The target is a bacterial transcriptional regulator of the HxlR family: MAKADLADIACSIARTVGIVGERWTPLILRDLFLGITRFEDLRRDLGIASNVLTDRLRTLRDHEIVETRVYQENPTRTEYVLTERGRDLYPVLTMLLAWGDRWLAGDDGPPLSVVHRDCGRVTEGVVVCRECGAPLASDNVTWHPGPGGKPGPGVALVGSRLTPLPDGRFP

The starting design is a helical minibinder of 81 residues: MTRLERVYYAITAHLDWRNHTAQLRWDALDKRYKADPGSLSRRELREMIYYYRAYRFFLAIIERVDRLYARLKAREERAAQ

Here is the predicted structure of the unmutated complex.
Amino acid sequence: MAKADLADIACSIARTVGIVGERWTPLILRDLFLGITRFEDLRRDLGIASNVLTDRLRTLRDHEIVETRVYQENPTRTEYVLTERGRDLYPVLTMLLAWGDRWLAGDDGPPLSVVHRDCGRVTEGVVVCRECGAPLASDNVTWHPGPGGKPGPGVALVGSRLTPLPDGRFP
Amino acid sequence: MTRLERVYYAITAHLDWRNHTAQLRWDALDKRYKADPGSLSRRELREMIYYYRAYRFFLAIIERVDRLYARLKAREERAAQ
Repeated sequence: MAKADLADIACSIARTVGIVGERWTPLILRDLFLGITRFEDLRRDLGIASNVLTDRLRTLRDHEIVETRVYQENPTRTEYVLTERGRDLYPVLTMLLAWGDRWLAGDDGPPLSVVHRDCGRVTEGVVVCRECGAPLASDNVTWHPGPGGKPGPGVALVGSRLTPLPDGRFP
Repeated sequence: MTRLERVYYAITAHLDWRNHTAQLRWDALDKRYKADPGSLSRRELREMIYYYRAYRFFLAIIERVDRLYARLKAREERAAQ
């Protein structure tokens, strides 16, 4: 399966990875959240090849995750700004950070700390059920068919593992 | 930060800006052209070609500067051992 085919898989994870799962892209997003917004600053911070950075930023623009904004005239200078869609990726980035801090940080501890402005405490992101607030974990969920589901490459066996819906709509 | 590093970052910051500005201008025209070739005037078609060439030109310089920097940095590190 070619890399470009991820958009054609009927799976929200596959579609998301097709946009933000390229090497460097999560780090570009991290830098944008930190206010590093100029092409030359992103390239300097990441040590990334110019054509790779160009390609990643074009993909993010094409999917409306970022947009360009002129911050100076004469000469014209531009920067990248996260859109509402882009800002909604912060929880994804937060969970990558939480996992990395838990499993990959060495004896020196996490390289970055997150402080919640409202309570002033060092913290981390957690995943809870939207409906009741209880923690979500791999052992307290079931997976069901959704209206956008369909068979195909990339999901060839997924249907066989889903729990039937109570009204019998299981594919 | 070493003198080599300071010179490198000063040069590449300027080149990155020129390269990326040209790329953005080309990209906007290229997207319009691909959606509807008739949407561009003759002037805009000439601008699209110009910005593409400028983008490729600065990219080629950046790649050479990056390669030279990598070689000089490696030599500097060997001399410090």

The site runs from the target's Phe39, Glu40, Arg43 and Arg44, past Ser50, Asn51 and Thr54, to a charged patch of Arg58, Arg61 and Asp62. Beside these helical residues lie strands and a loop carrying Thr68, Pro75 to Thr78, and Tyr80. The binder lays its first helix along this surface, with support from its second. Every structure and every effect on binding described here is computed by a predictive model rather than measured. Each design is built on the best so far, the incumbent, and compared with it.

Arginine in place of the binder's Tyr9 comes out far behind in the prediction. The tyrosine, on the first helix, rests against target Arg44, whereas the mutant has no reliable placement on the target. A positive charge beside that arginine probably repels it.

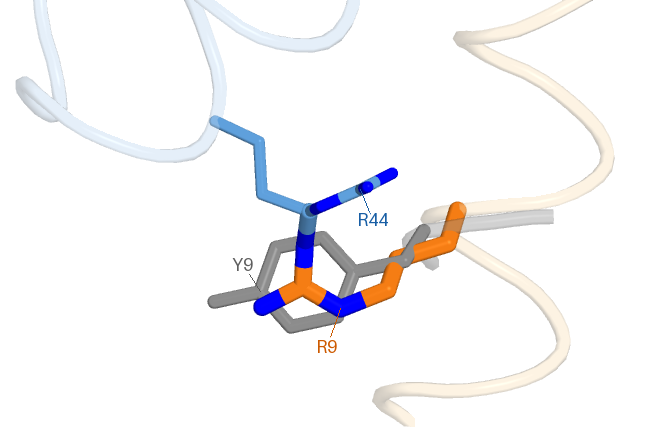
Arginine in place of Tyr9 near target Arg44, with the old side chain gray, the new one orange and target residues blue. Each close-up shows one of several predicted models, with close polar atoms joined by dashes; a bond that most other predictions lack is treated as absent in the text.

Alanine in place of Asp16, with valine in place of Ile62, is expected to hurt. Asp16 lies against target Phe39, Glu40 and Arg43 and forms a salt bridge with the arginine; alanine keeps only the packing against Arg43. Position 62, on the second helix, merely grazes the target either way. Nearby contacts rearrange, with binder Trp17 leaving target Pro75 and Thr76 for Phe39. The lost charge pair is a plausible cause, though the mutations cannot be separated.

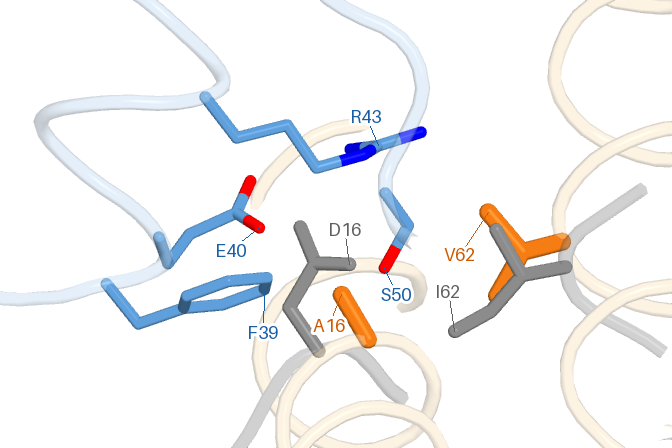
Alanine in place of Asp16 and valine in place of Ile62, with target Phe39, Glu40, Arg43 and Ser50.

With glutamine in place of Tyr9 and tyrosine in place of Ala13, the prediction comes out about level. Glutamine still leans on target Arg44, and the new tyrosine covers target Glu40 and Arg44, where alanine hardly reached Glu40. The added contact brings no net gain, so neither mutation is kept.

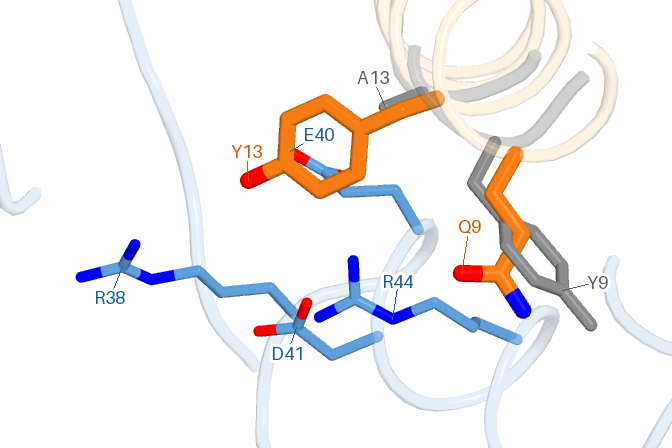
Glutamine in place of Tyr9 and tyrosine in place of Ala13, near target Glu40 and Arg44.

Threonine in place of Asn19 falls behind in the prediction. The asparagine hydrogen-bonds to target Ser50, which the shorter, branched threonine only brushes. New packing elsewhere, including binder Tyr55 against target Thr54, apparently fails to make up for that bond.

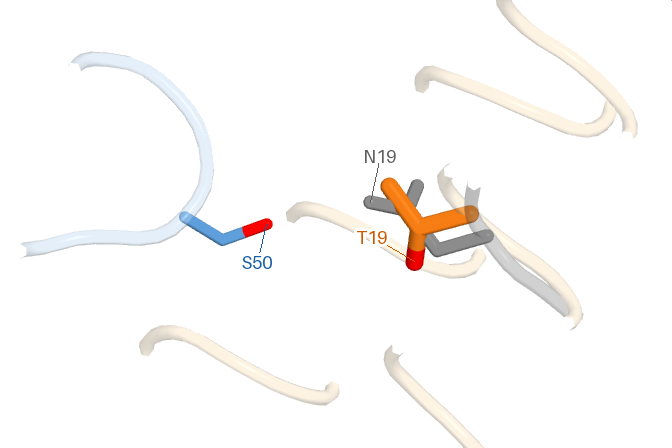
Threonine in place of Asn19, beside target Ser50.

Phenylalanine in place of Tyr9 and glutamate in place of Leu24 are together expected to hurt badly. The incumbent sets Tyr9 against target Arg44 and Leu24 against target Thr68 and Thr78, but this design cannot be positioned with confidence. Phenylalanine keeps the ring, so a charge pressed against the target's strands seems the likelier culprit.

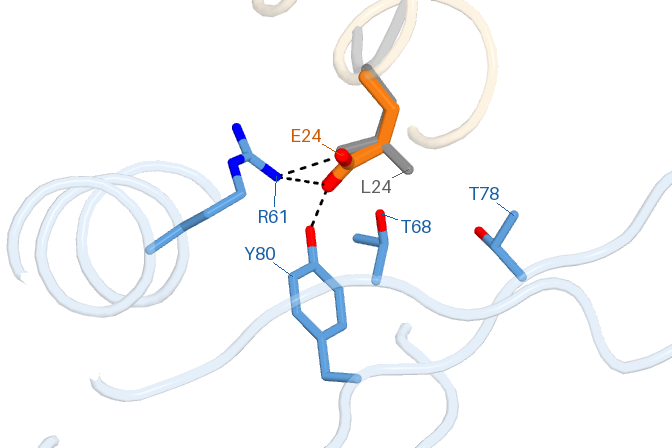
Glutamate in place of Leu24, among target Arg61, Thr68, Thr78 and Tyr80.

A design with tyrosine in place of His20 and phenylalanine in place of Trp26 lands far behind in the prediction. His20 nestles against target Phe39 and Tyr80 and hydrogen-bonds to the latter, while Trp26 only skims target Arg58. No dependable complex emerges for the mutant. Tyrosine may be too large for the histidine's space, although either mutation could contribute.

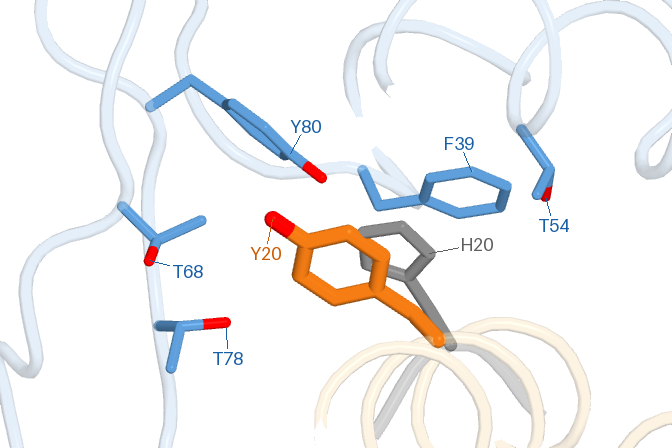
Tyrosine in place of His20, overlaid on the earlier design's pose, with target Phe39, Thr54 and Tyr80.

Isoleucine in place of Leu24 is expected to hurt severely. Leucine fits against target Thr68 and Thr78, yet its isomer leaves the binder's placement uncertain. Because the two are equally large and similarly hydrophobic, shape may be what matters: isoleucine branches next to the backbone and is also somewhat less comfortable in a helix.

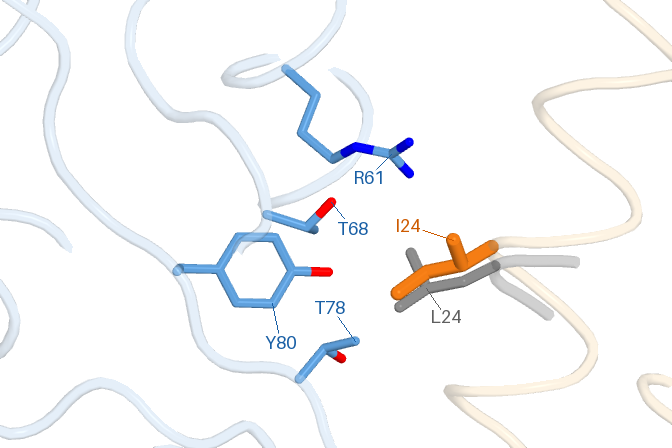
Isoleucine in place of Leu24, with target Arg61, Thr68, Thr78 and Tyr80.

Pairing glutamine in place of Asp16 with leucine in place of Lys31 puts the design far behind in the prediction. The original residues form salt bridges with target Arg43 and Asp62, respectively. Neither replacement carries a charge, which may be why no convincing bound arrangement is found.

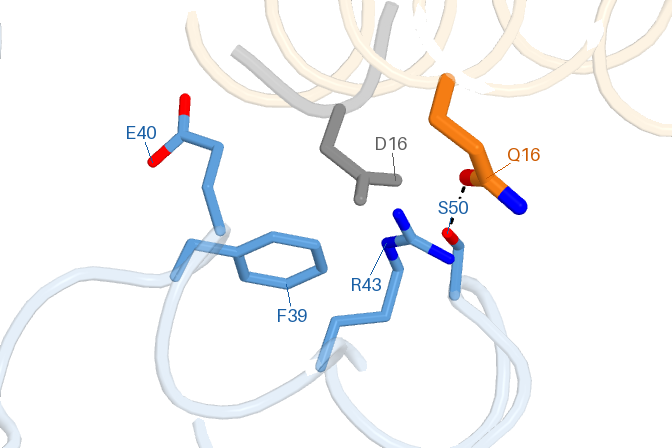
Glutamine in place of Asp16, near target Phe39, Glu40, Arg43 and Ser50.

Glutamine in place of His20, together with arginine in place of Tyr50, comes out ahead in the prediction. Gln20 keeps the packing against target Phe39 and the hydrogen bond to Tyr80, and adds a hydrogen bond to target Thr54. Binder Tyr55 also settles against Thr54, while binder Asn19 loses its bond to target Ser50. A slim, flexible amide seems well suited to reaching these hydroxyl groups. Binder position 50 has no consistent target contact before or after, though an indirect contribution remains possible. Both mutations pass into the new incumbent.

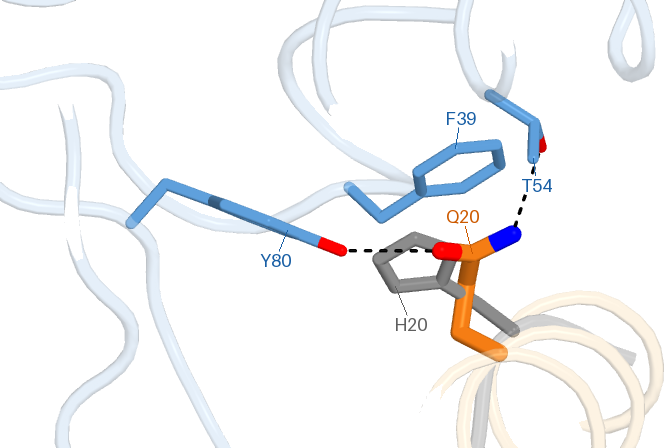
Glutamine in place of His20, with target Phe39, Thr54 and Tyr80.

Arginine in place of Gln20 and valine in place of Thr21 leave the design far behind this incumbent in the prediction. Gln20 bonds to target Thr54 and Tyr80, whereas Thr21 scarcely meets target Thr76. The mutant yields no trustworthy complex to inspect, but a long, charged arginine could well fit poorly where the neutral amide sits.

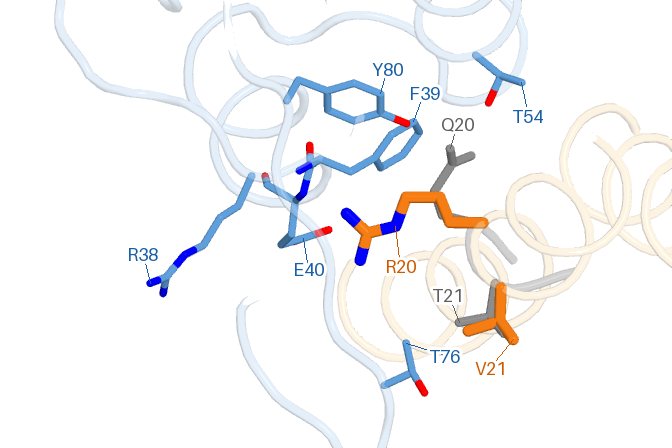
Arginine in place of Gln20 and valine in place of Thr21, near target Phe39, Thr54, Thr76 and Tyr80.

Glutamate in place of Trp17 is expected to hurt. The tryptophan lies on Pro75 and Arg77 of the target's loop and hydrogen-bonds to the backbone of Thr76. Glutamate retains only the contact with Arg77. An opposite charge near that arginine appears to be a poor substitute for a broad ring with a hydrogen-bond donor.

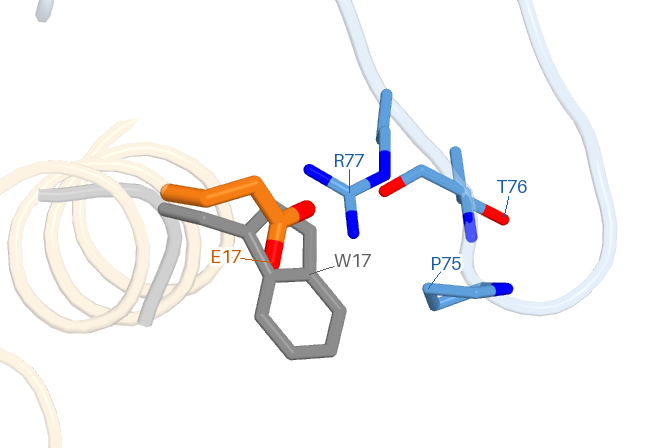
Glutamate in place of Trp17, beside target Pro75, Thr76 and Arg77.

With serine in place of both Asp16 and Leu59, the design comes out behind in the prediction. Ser16 still touches target Phe39 and Glu40 but gives up Arg43. On the second helix, Leu59 rests on target Asn51, while its replacement just brushes target Ser50. The missing salt bridge, the missing packing or both could account for the setback.

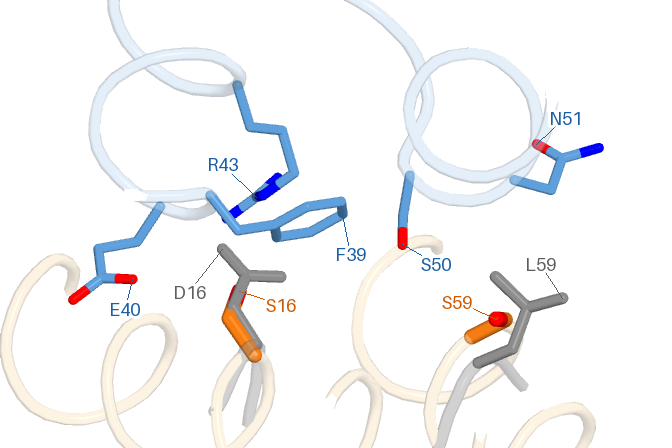
Serine in place of Asp16 and Leu59, with target Phe39, Glu40, Arg43, Ser50 and Asn51.

Glutamate in place of Asp16 trails far behind in the prediction. The charge is unchanged, yet the binder no longer finds a well-defined position. Aspartate's short reach may let it pair with target Arg43 while tucked against Phe39 and Glu40, a fit that a longer side chain would disturb.

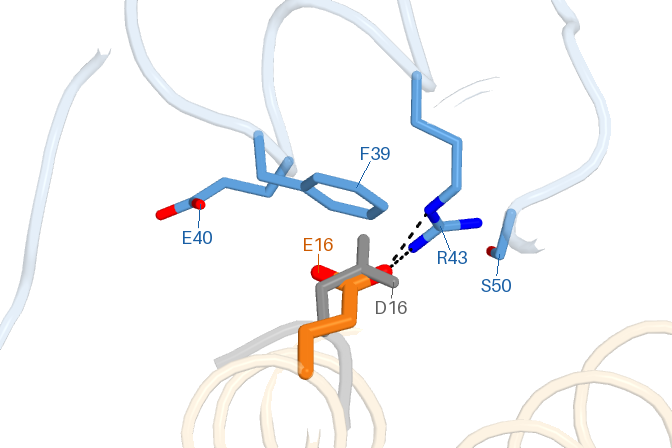
Glutamate in place of Asp16, among target Phe39, Glu40, Arg43 and Ser50.

On its own, leucine in place of Lys31 is expected to hurt greatly. The lysine sits near the like charges of target Arg58 and Arg61, but it also pairs with target Asp62. Leucine makes no lasting contact, and binder Asp27 stops packing against Arg58. The salt bridge seems to be worth more than any repulsion costs. This mutation may also explain much of the earlier result with glutamine at position 16.

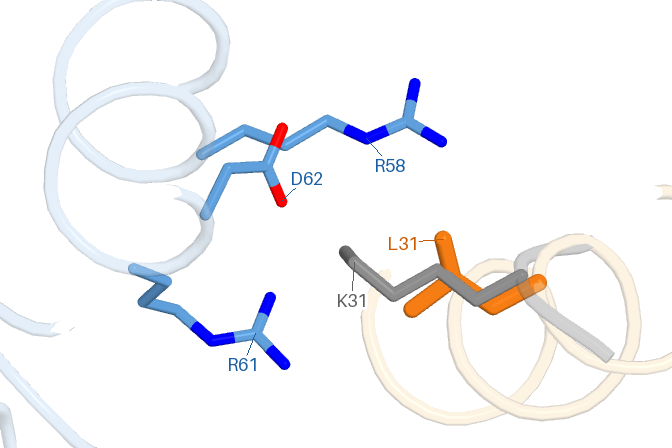
Leucine in place of Lys31, near target Arg58, Arg61 and Asp62.

Tryptophan in place of both Gln20 and Leu24 sends the design far behind in the prediction. In the incumbent, Gln20 sits among target Phe39, Thr54 and Tyr80, and Leu24 meets target Thr68. The mutant cannot be placed reliably, perhaps because the bulky rings hold the helix away from the surface.

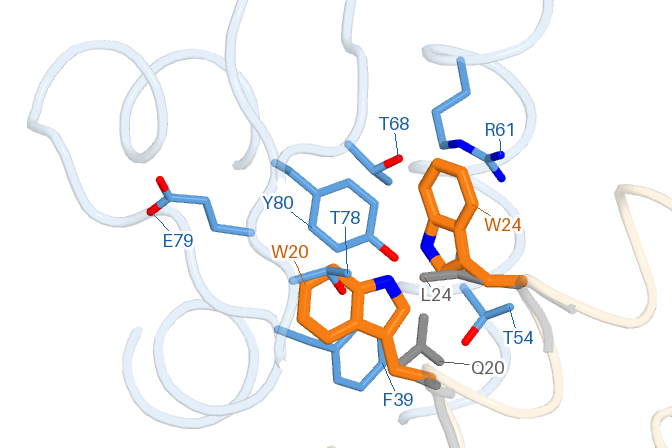
Tryptophan in place of Gln20 and Leu24, overlaid on the earlier design's pose, with target Phe39, Thr54, Thr68 and Tyr80.

Leucine in place of Ile62 comes out behind in the prediction. It presses against target Ser50, where isoleucine only grazes Ser50 and Arg43. Meanwhile, the hydrogen bond to target Thr54 passes from binder Gln20 to Asn19, and binder Asp27 loses its packing against target Arg58. Closer contact from the second helix may come at the expense of the first.

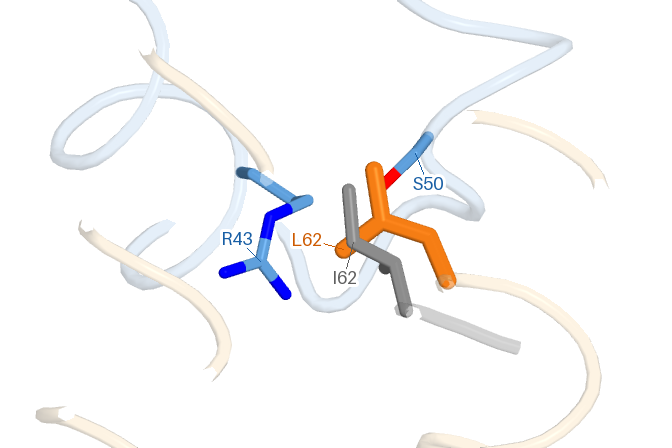
Leucine in place of Ile62, beside target Arg43 and Ser50.

Alanine in place of Asp27, combined with methionine in place of Ile62, is expected to hurt substantially. Asp27 forms salt bridges with target Arg58 and Arg61, and alanine has no regular contact at all. Methionine reaches target Phe39, Ser50, Asn51 and Thr54, but the binder shifts: its Tyr8 and Tyr9 now meet target Arg43, and its Asp16 loses the salt bridge there. The lost charge pairs probably outweigh the new packing, though each mutation's share is unknown.

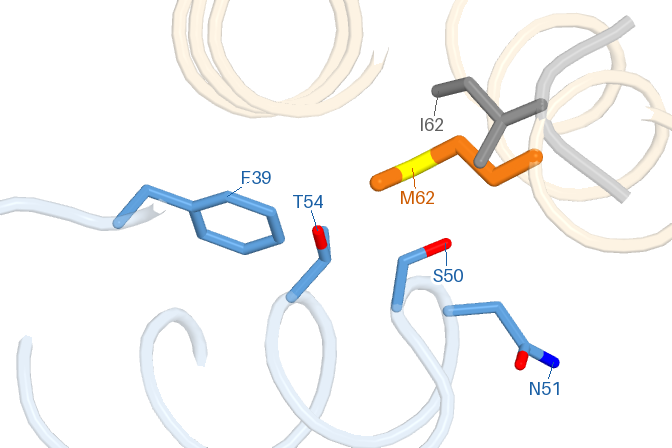
Methionine in place of Ile62, with the old binder overlaid on the new pose, near target Phe39, Ser50, Asn51 and Thr54.

Phenylalanine in place of Gln23 is expected to help. The glutamine lies against target Thr54, and the ring keeps that contact while extending to target Arg58. An aromatic face can pack well against an arginine side chain, which plausibly explains the gain even though binder Gln20 loses its hydrogen bond to target Tyr80. This design becomes the incumbent.

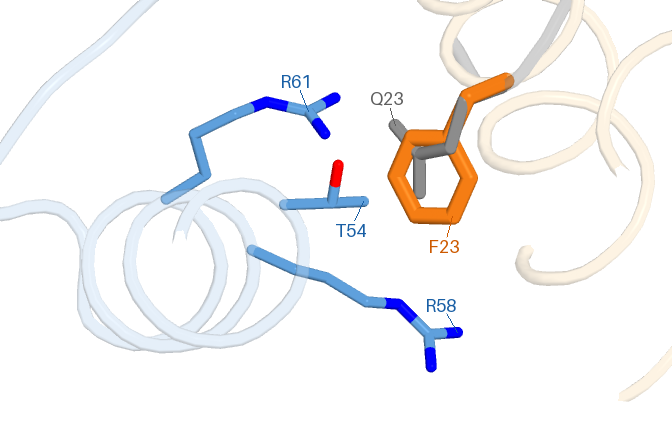
Phenylalanine in place of Gln23, with target Thr54, Arg58 and Arg61.

The best design overall carries glutamine in place of His20, phenylalanine in place of Gln23 and arginine in place of Tyr50. It comes out far ahead of the start in the prediction, with a confidently modelled interface, and its sequence is: MTRLERVYYAITAHLDWRNQTAFLRWDALDKRYKADPGSLSRRELREMIRYYRAYRFFLAIIERVDRLYARLKAREERAAQ

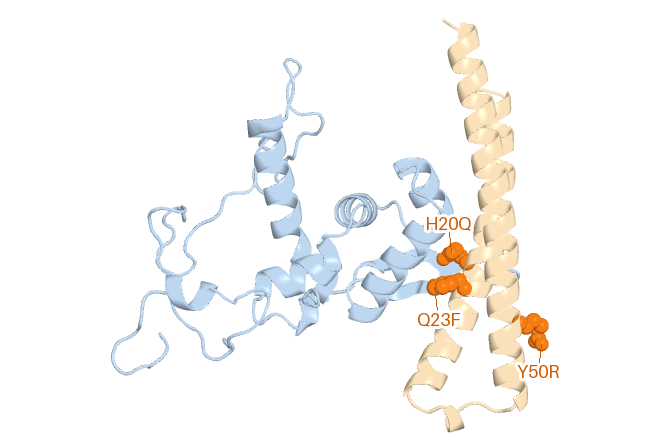
The whole final complex, with the target pale blue, the binder pale orange and the side chains that differ from the start as orange spheres.

Against this target, the predictions favor a helix that combines well-placed charges with closely fitted packing. On the binder, that means a short acidic Asp16 for target Arg43, Asp27 for target Arg58 and Arg61, and a positive Lys31 for target Asp62, although the evidence for Asp27 comes from a paired mutation. Between these charges, they favor the broad ring of Trp17 on the target's loop, an aromatic Phe23 across target Thr54 and Arg58, and Leu24 against target Thr68 and Thr78. Binder position 20 appears to suit a modest, neutral polar side chain, with glutamine doing best, though it is seen only alongside binder Arg50. Tyr55, Leu59 and Asp66 of the second helix provide supporting contacts.

The predictions disfavor arginine at binder position 9, threonine at 19 and the removal of the salt bridges at 16, 27 or 31. Designs with a large residue at 20, or with any of the replacements tried for Ile62, also fall behind, mostly in combination with other mutations. Even conservative swaps, such as glutamate at 16 or isoleucine at 24, are expected to hurt greatly, so side-chain length and branching deserve as much attention here as charge and hydrophobicity.